# Mutating a nanobody against an Acidithiobacillus porin

The target, a porin from Acidithiobacillus (possibly one domain of it), presents a site built mostly of strands, where acidic and basic side chains lie among nonpolar ones. A binder must cover the nonpolar surface without leaving buried charges unpaired. All structures and outcomes here come from computer prediction, with no laboratory measurement.

Target: MNHNALGNESQIYGVDYEYSAGPWMIEPYFQYMHTPKAPLLGVTHAFDNYGGALLADYSFTNTVSLGARAEYLEVGGKPGEKLNSAAIGLTDLPADSHAWSITLTPTYQSGGFFARAELSYVTASCPTGYGFSGANGTNTTQLRGMVETGFMF

Starting nanobody: QVQLQESGGGLVQAGGSLRLSCAASGSSISTYIMGWYRQAPGKQRELVAHSVGEFFASYADSVKGRFTISRDNAKNTVYLQMNSLKPEDTAVYYCNARDEYPPRGSPDYWGQGTQVTVSS

Predicted starting complex, target first:
């Protein structure tokens, strides 16, 4: 049965702050989401989702910088229940999951040209039978790499 | 540089569902705040939902409980599941990407939009 209990009943609270000084940009972020129970939709206990992120960028020179993001999410509720039973991936992990990620993003930019790489590692601990990657989204880890180039004027 | 292509729009009766997709190319979306916006004729473009990083999403009050944004960073794609559609959801829906670590001069990137029409 597909359902979505994120509705008008979910309450999302978040704060973020950006600090920039010298070569640093740092942005902590926090989010809390409360979703009341909705038994007719298969959600028998309220969800309390806690999470946050720390984003940072360090400029080594005018042309070279390194970005980093770390994220954490904890999903509270009745183990195994999902707010959106049709969702796959990390945006609707089942209750009693926790997950974290680390992404590194070195960037080169000179004039209008830029080149940037990304390496991401994501992991989750979920109730048995749930995951977020692989062919059916059942793996509990994911590693990604990417390179981008382009011009900005 | 990101190219964004929306798909999945169409005509649907009130109470129905649609799933929009936004395929990104030219760059990884994992460092982007991905969003869905909509614009009805004669109205300002408005935010529908944001997806941030791997785990976080937020929604406009008018769509909470009916719409779900999700992203698959490995497939470089963002989705908007729209349930319990109402005639007031009729609009062109746009995918948006804003870089978390923008190179100097980097703009927001927009798709061309996909029409969603909800009939009574």
């Amino acid at each position: 049965m597909n359902h979505n209990a994120l509705g008008n009943e979910s309450q999302i609270y978040g704060v973020d702050y950006e600090y920039s000084a010298g070569p640093w940009m740092i942005e902590p972020y926090f989010q809390y989401m409360h979703t009341p129970k909705a038994p007719l939709l298969g959600v028998t206990h309220a969800f309390d989702n806690y999470g946050g992120a720390l984003l940072a960028d360090y400029s080594f020179t005018n042309t070279v910088s390194l970005g980093a993001r770390a994220e954490y999410l904890e999903v509270g509720g009745k183990p195994g229940e999902k707010l959106n039973s049709a969702a796959i991936g990390l945006t609707d992990l089942p209750a009693d999951s926790h997950a974290w990620s680390i992404t590194l993003t070195p960037t080169y930019q000179s004039g209008g040209f830029f080149a940037r790489a990304e390496l991401s590692y994501v992991t989750a601990s979920c109730p048995t039978g749930y995951g977020f990657s692989g062919a059916n989204g059942t793996n509990t880890t994911q590693l990604r790499g990417m390179v981008e180039t382009g011009f900005m004027f | 540089q990101v190219q964004l292509q929306e798909s999945g729009g169409g005509l649907v009766q009130a109470g129905g569902s649609l799933r929009l997709s936004c395929a990104a190319s030219g760059s990884s979306i994992s460092t982007y705040i991905m969003g869905w916006y909509r614009q009805a004729p004669g109205k300002q473009r408005e935010l529908v939902a944001h997806s941030v990083g791997e785990f976080f999403a937020s929604y406009a009050d008018s769509v909470k409980g009916r719409f779900t944004i999700s992203r698959d960073n490995a497939k470089n794609t963002v989705y908007l599941q729209m349930n319990s559609l109402k005639p007031e959801d009729t609009a062109v829906y746009y995918c948006n990407a804003r870089d978390e670590y923008p190179p100097r001069g980097s703009p927001d990137y927009w798709g061309q939009g996909t029409q969603v029409t909800v009939s009574s």

Numbering is sequential along each chain rather than by an antibody scheme. Residues belong to the binder unless labelled as the target's. Each design modifies, and is compared with, the incumbent: the best design so far.

## S58M/Y59D

In CDR2, S58 grazes target I12, and Y59 rests on target L6. The variant is predicted to enhance affinity and becomes the incumbent. M58 packs against target Y13 and G14, while D59 finds no steady partner. Methionine's longer nonpolar reach may help, but the mutations are not separated.

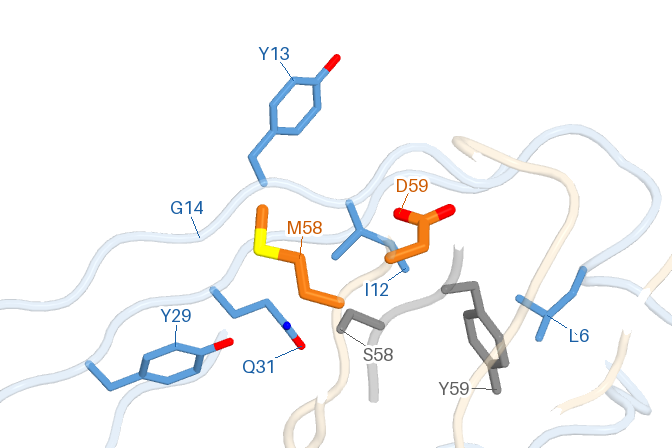
S58M/Y59D near target L6, Y13 and G14, with old side chains gray, new ones orange and target residues blue. Here and below, any dashes link polar atoms that lie close in one sampled model; some don't hold up in repeat predictions, and the text doesn't count them.

## A57N

The backbone of A57 hydrogen-bonds to target Q31. Modelled binding matches the incumbent's, and the mutation is set aside. N57 keeps the same bond, which needs no particular side chain.

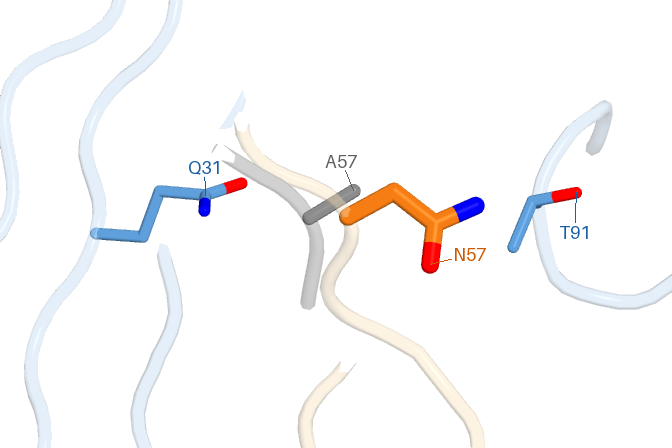
A57N near target Q31 and T91.

## S30R/G53H/P103V/R104Q

S30 hydrogen-bonds to target R69 and E118, and G53 skims target R69 and E71. In CDR3, P103 contacts target F114 and M152, and R104 contacts target Q109. This design is expected to bind worse and is dropped. The pose shifts. R30 pairs with target E118 but approaches target R69 and R144, while H53 presses on target R69 and E71. V103 and Q104 keep similar partners. Repulsion and crowding are plausible causes.

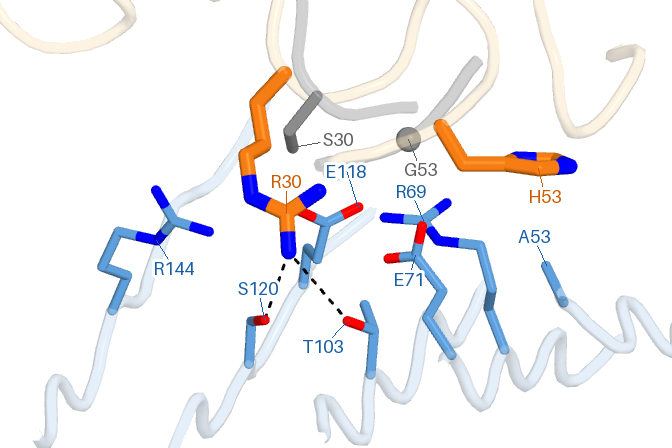
S30R and G53H near target R69, E71, E118 and R144.

## Y101F

Y101 lies on target M25, D57, G67 and T105 and hydrogen-bonds to the backbone of target A68. The mutation is predicted to raise affinity and is carried forward. F101 gives up that bond but adds packing on target L55 and A68, and R98 gains a salt bridge to target E27. Losing the hydroxyl may let the ring settle better in this background.

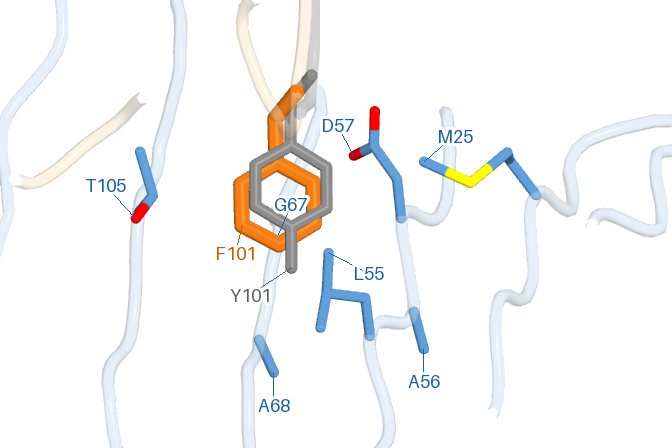
Y101F near target M25, L55, A68 and T105.

## V52I/F55L/A57N/E100A

V52 contacts target Y29 and L55, F55 fills a patch around target L73, W100 and V122, and A57 bonds to target Q31. E100 pairs with target R69 but sits near target E118. Computed binding is tighter, making this the incumbent. L55 occupies much the same patch, the backbones of I52 and G53 bond to target R69 and E71 respectively, and N57 and A100 make little contact. Better CDR2 seating or relief of acid–acid repulsion could contribute, though neither is isolated.

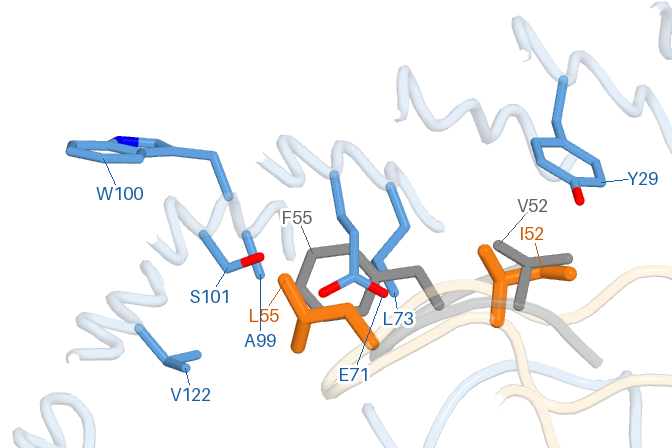
F55L and V52I near target Y29, E71, W100 and V122.

## L55F/F56L/D59Y/R98K

L55 occupies its patch, and F56 spans target Y29–Q31, G51–A53 and E71. D59 now bonds to target Q31, and R98 pairs with target E27. The model has this design binding worse, so the incumbent stays. F55 keeps most contacts, but L56 loses target Y29–Q31, Y59 moves to target G89, and K98 loses the salt bridge. Any of these losses could matter.

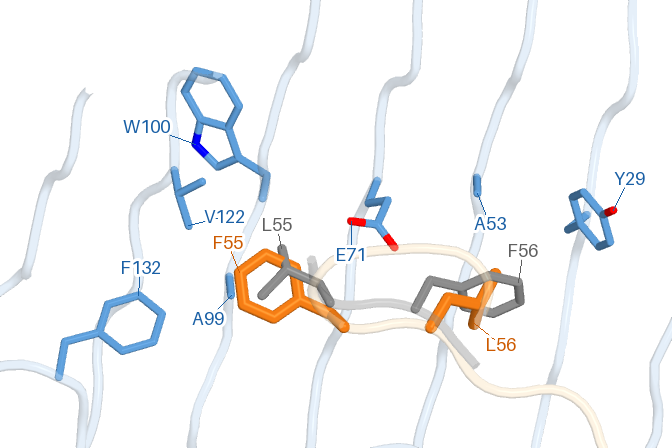
L55F and F56L near target Y29, A53, E71 and W100.

## I52L/L55M

I52 packs on target Y29 and bonds to target R69, while L55 reaches target V122. The pair is predicted to lower affinity and is discarded. L52 keeps the packing but not the bond, G53 loses its bond to target E71, and M55 trades target S101 and V122 for Y72 and L90. Side-chain shape apparently helps position the CDR2 backbone.

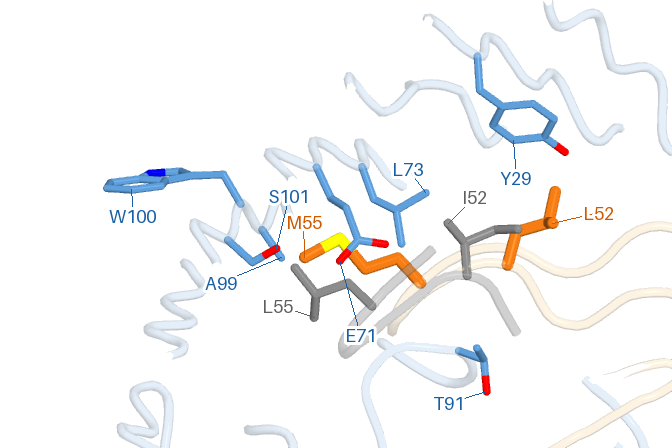
L55M and I52L near target Y29, E71 and W100.

## G53N/F56I/R98K/Y109F

G53 bonds to target E71, F56 covers target Y29–Q31, R98 pairs with target E27, and Y109 brushes target M152. Expected binding is looser, and the design is dropped. N53 bonds to target R69 and T103, but I56 leaves target Y29–Q31, and K98 and F109 lack steady contacts. The new bonds seemingly cannot offset the losses.

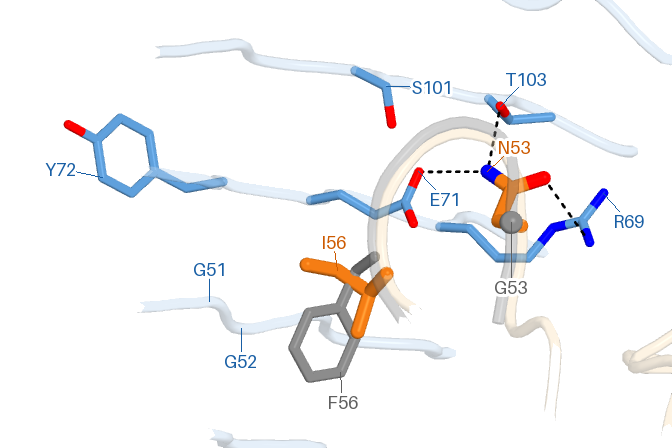
F56I and G53N near target G52, R69, E71 and T103.

## E54L

E54 forms a salt bridge with target R144 and touches target V122. Predicted binding is about the same, so E54 stays. L54 packs against target R144 and keeps the backbone bond to target E71, suggesting that packing can stand in for the charge pair.

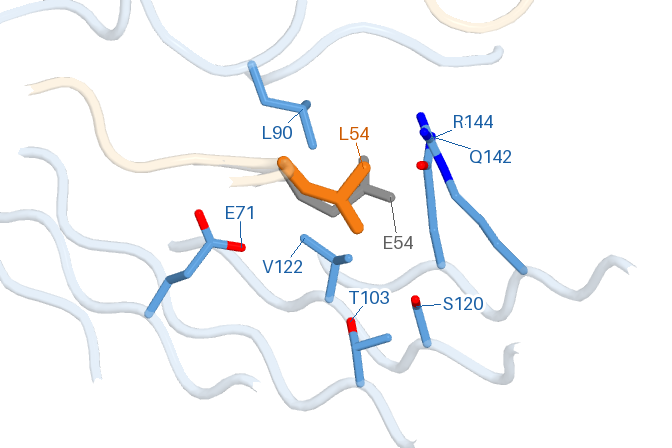
E54L near target E71, V122 and R144.

## F101Y

F101 packs around target L55, A68 and T105, and its backbone bonds to target R116. The reversion is predicted to preserve affinity and is not adopted. Y101 bonds to target R69 but loses target L55 and R116. This trade may balance, so phenylalanine's earlier advantage appears to depend on context.

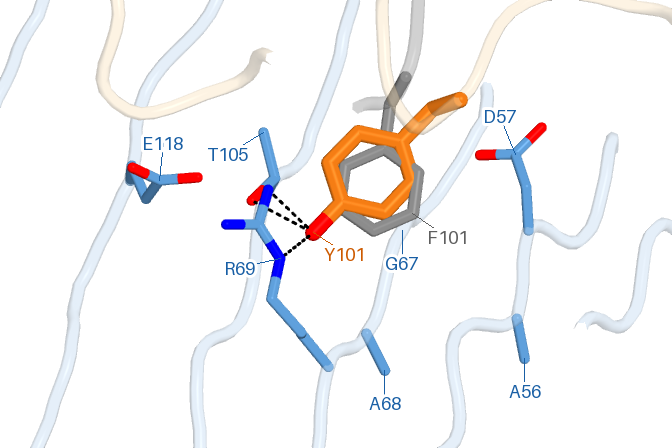
F101Y near target A68, R69 and T105.

## I52L/L55S/F56Y/R104K

I52, L55 and F56 seat CDR2 against target Y29, W100 and G52 respectively, while R104 bonds to target N62 and Q109. Modelled binding is far looser, and the design is rejected. The pose shifts: S55 abandons most of its patch, Y56 leaves target G51–A53, L52 loses target R69, and K104 loses target N62. Lost nonpolar burial is a likely contributor.

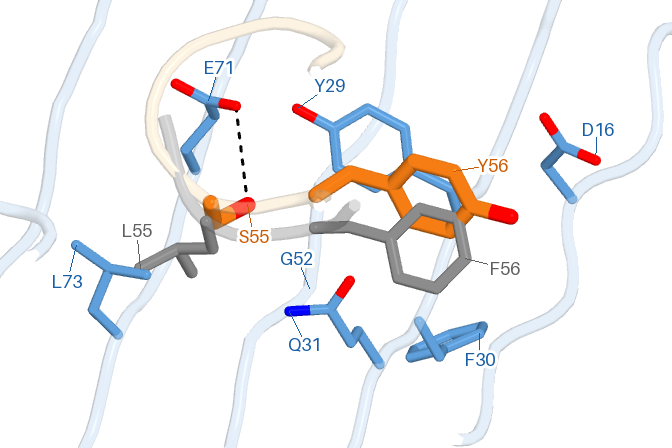
L55S and F56Y near target Y29, G52 and L73, with the old binder laid onto the new pose.

## S28K

S28, in CDR1, only grazes target M146. The model finds binding about the same, and the incumbent stands. K28 approaches target E148 without forming a salt bridge, consistent with a peripheral position.

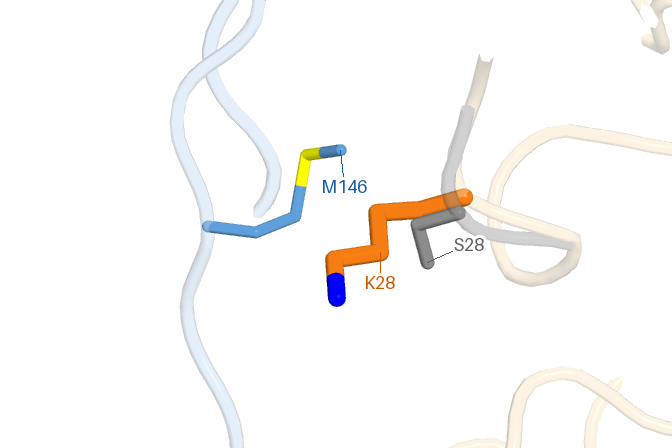
S28K near target M146.

## I52P/F56L/M58F/R104H

I52, F56 and M58 all touch target Y29, and R104 holds target N62 and Q109. The variant is predicted to reduce affinity and is discarded. P52 preserves isoleucine's contacts, and F58 takes over target Y29–Q31 from residue 56, but H104 disengages and G53 loses its backbone bond. A ring at 58 apparently cannot cover the combined cost.

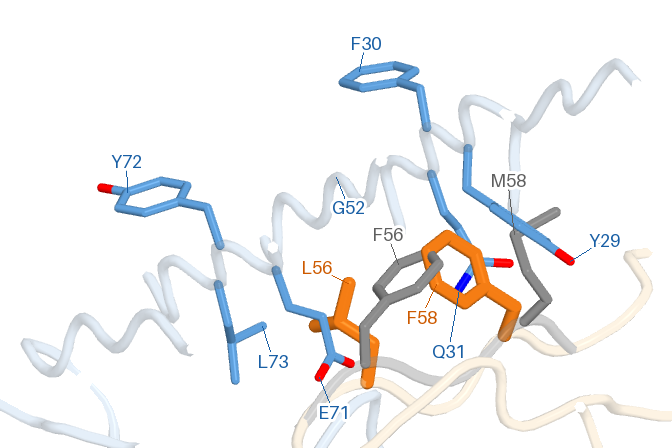
F56L and M58F near target Y29, F30, Q31 and G52.

## S30R/I33T/F56L/G105K

S30 bonds to target E118, and F56 spans its broad patch. I33 lightly touches target Y29, and G105 target M152. Computed binding is far looser, so the incumbent remains. The pose shifts, R30 lies against like-charged target R144, L56 loses target F30 and Q31, and T33 and K105 have no steady partners. Repulsion and lost backbone bonds at 52 and 53 may compound each other.

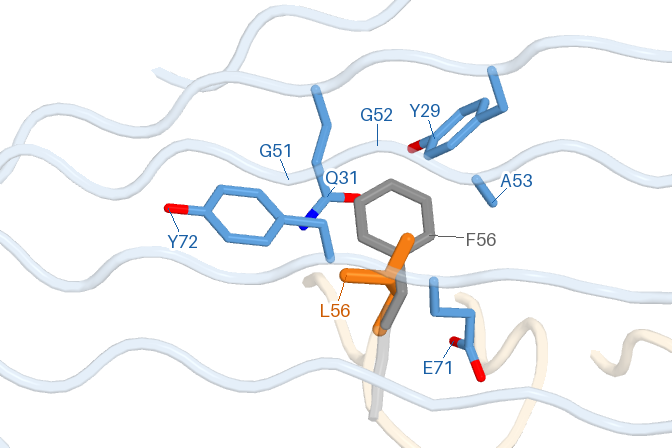
F56L near target Y29, Q31 and G52.

## T31H

T31 bonds to target R116 and packs on target M146. Expected binding is essentially unchanged, and T31 is retained. H31 bonds to target E118 and E148 instead, while F101 loses its bond to target R116, perhaps cancelling the gain.

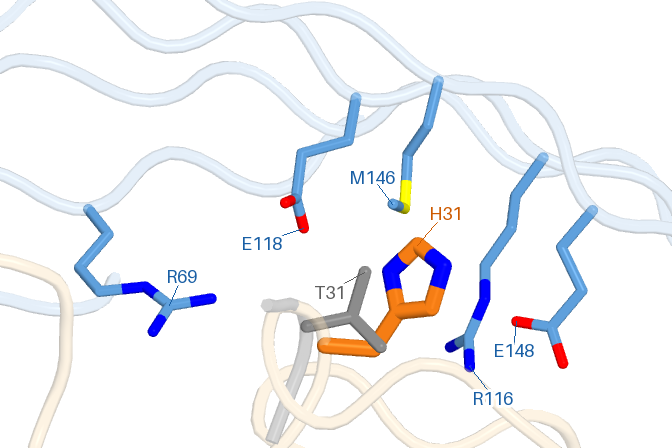
T31H near target R116, E118 and E148.

## S28A/S30F/L55I/N57R

S28 and N57 make only glancing contact, S30 bonds to target E118, and L55 fills its patch. The design is predicted to preserve affinity and is not adopted. A28 stays peripheral, F30 packs on target E118, R144 and M146, I55 retains target A99 and W100, and R57 reaches target T91. Position 30 thus seems able to accept uncharged bulk.

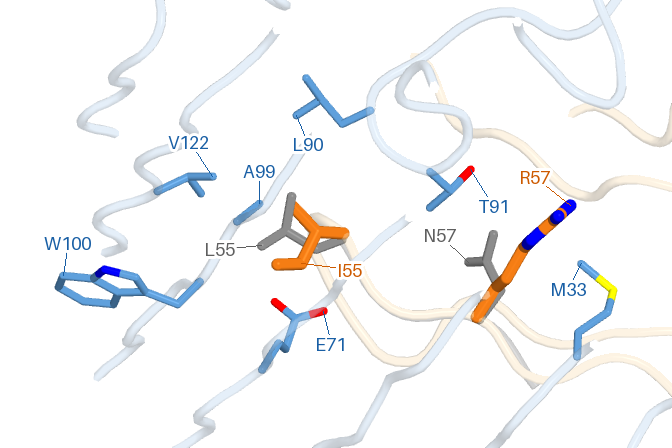
L55I and N57R near target T91, A99 and W100.

## What the target wants from a binder

The best design carries V52I/F55L/A57N/S58M/Y59D/E100A/Y101F. It is predicted to bind far better than the start, with a confidently modelled interface.

Final nanobody: QVQLQESGGGLVQAGGSLRLSCAASGSSISTYIMGWYRQAPGKQRELVAHSIGELFNMDADSVKGRFTISRDNAKNTVYLQMNSLKPEDTAVYYCNARDAFPPRGSPDYWGQGTQVTVSS

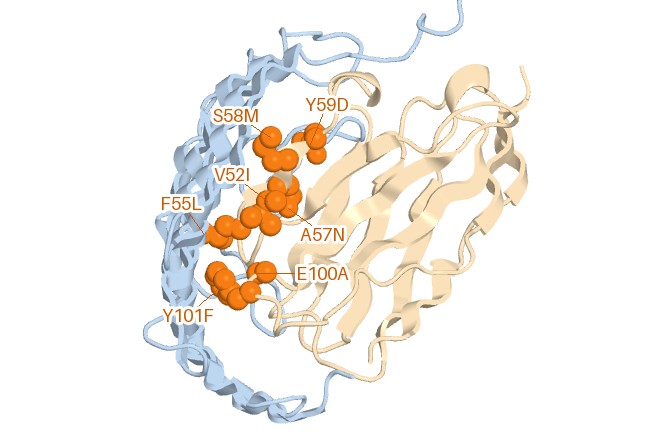
The final complex, with the target pale blue, the binder pale orange and the mutated side chains as orange spheres.

The predictions favor a CDR2 whose backbone at 52–56 bonds to target R69 and E71. They favor isoleucine at 52, glycine at 53, a branched nonpolar residue at 55 against target W100, phenylalanine at 56 across target Y29–Q31 and G51–A53, and methionine at 58 beside aspartate at 59. In CDR3 they favor an aromatic ring at 101, R98 paired with target E27, and R104 reaching target Q109. D99, never varied, pairs with target R116. Positions 28, 31, 54 and 57 appear tolerant.

The predictions disfavor replacing F56, R98 or R104, placing serine at 55, and putting arginine at 30 beside the target's arginines. Each of these occurs only alongside other mutations, so its individual cost remains uncertain.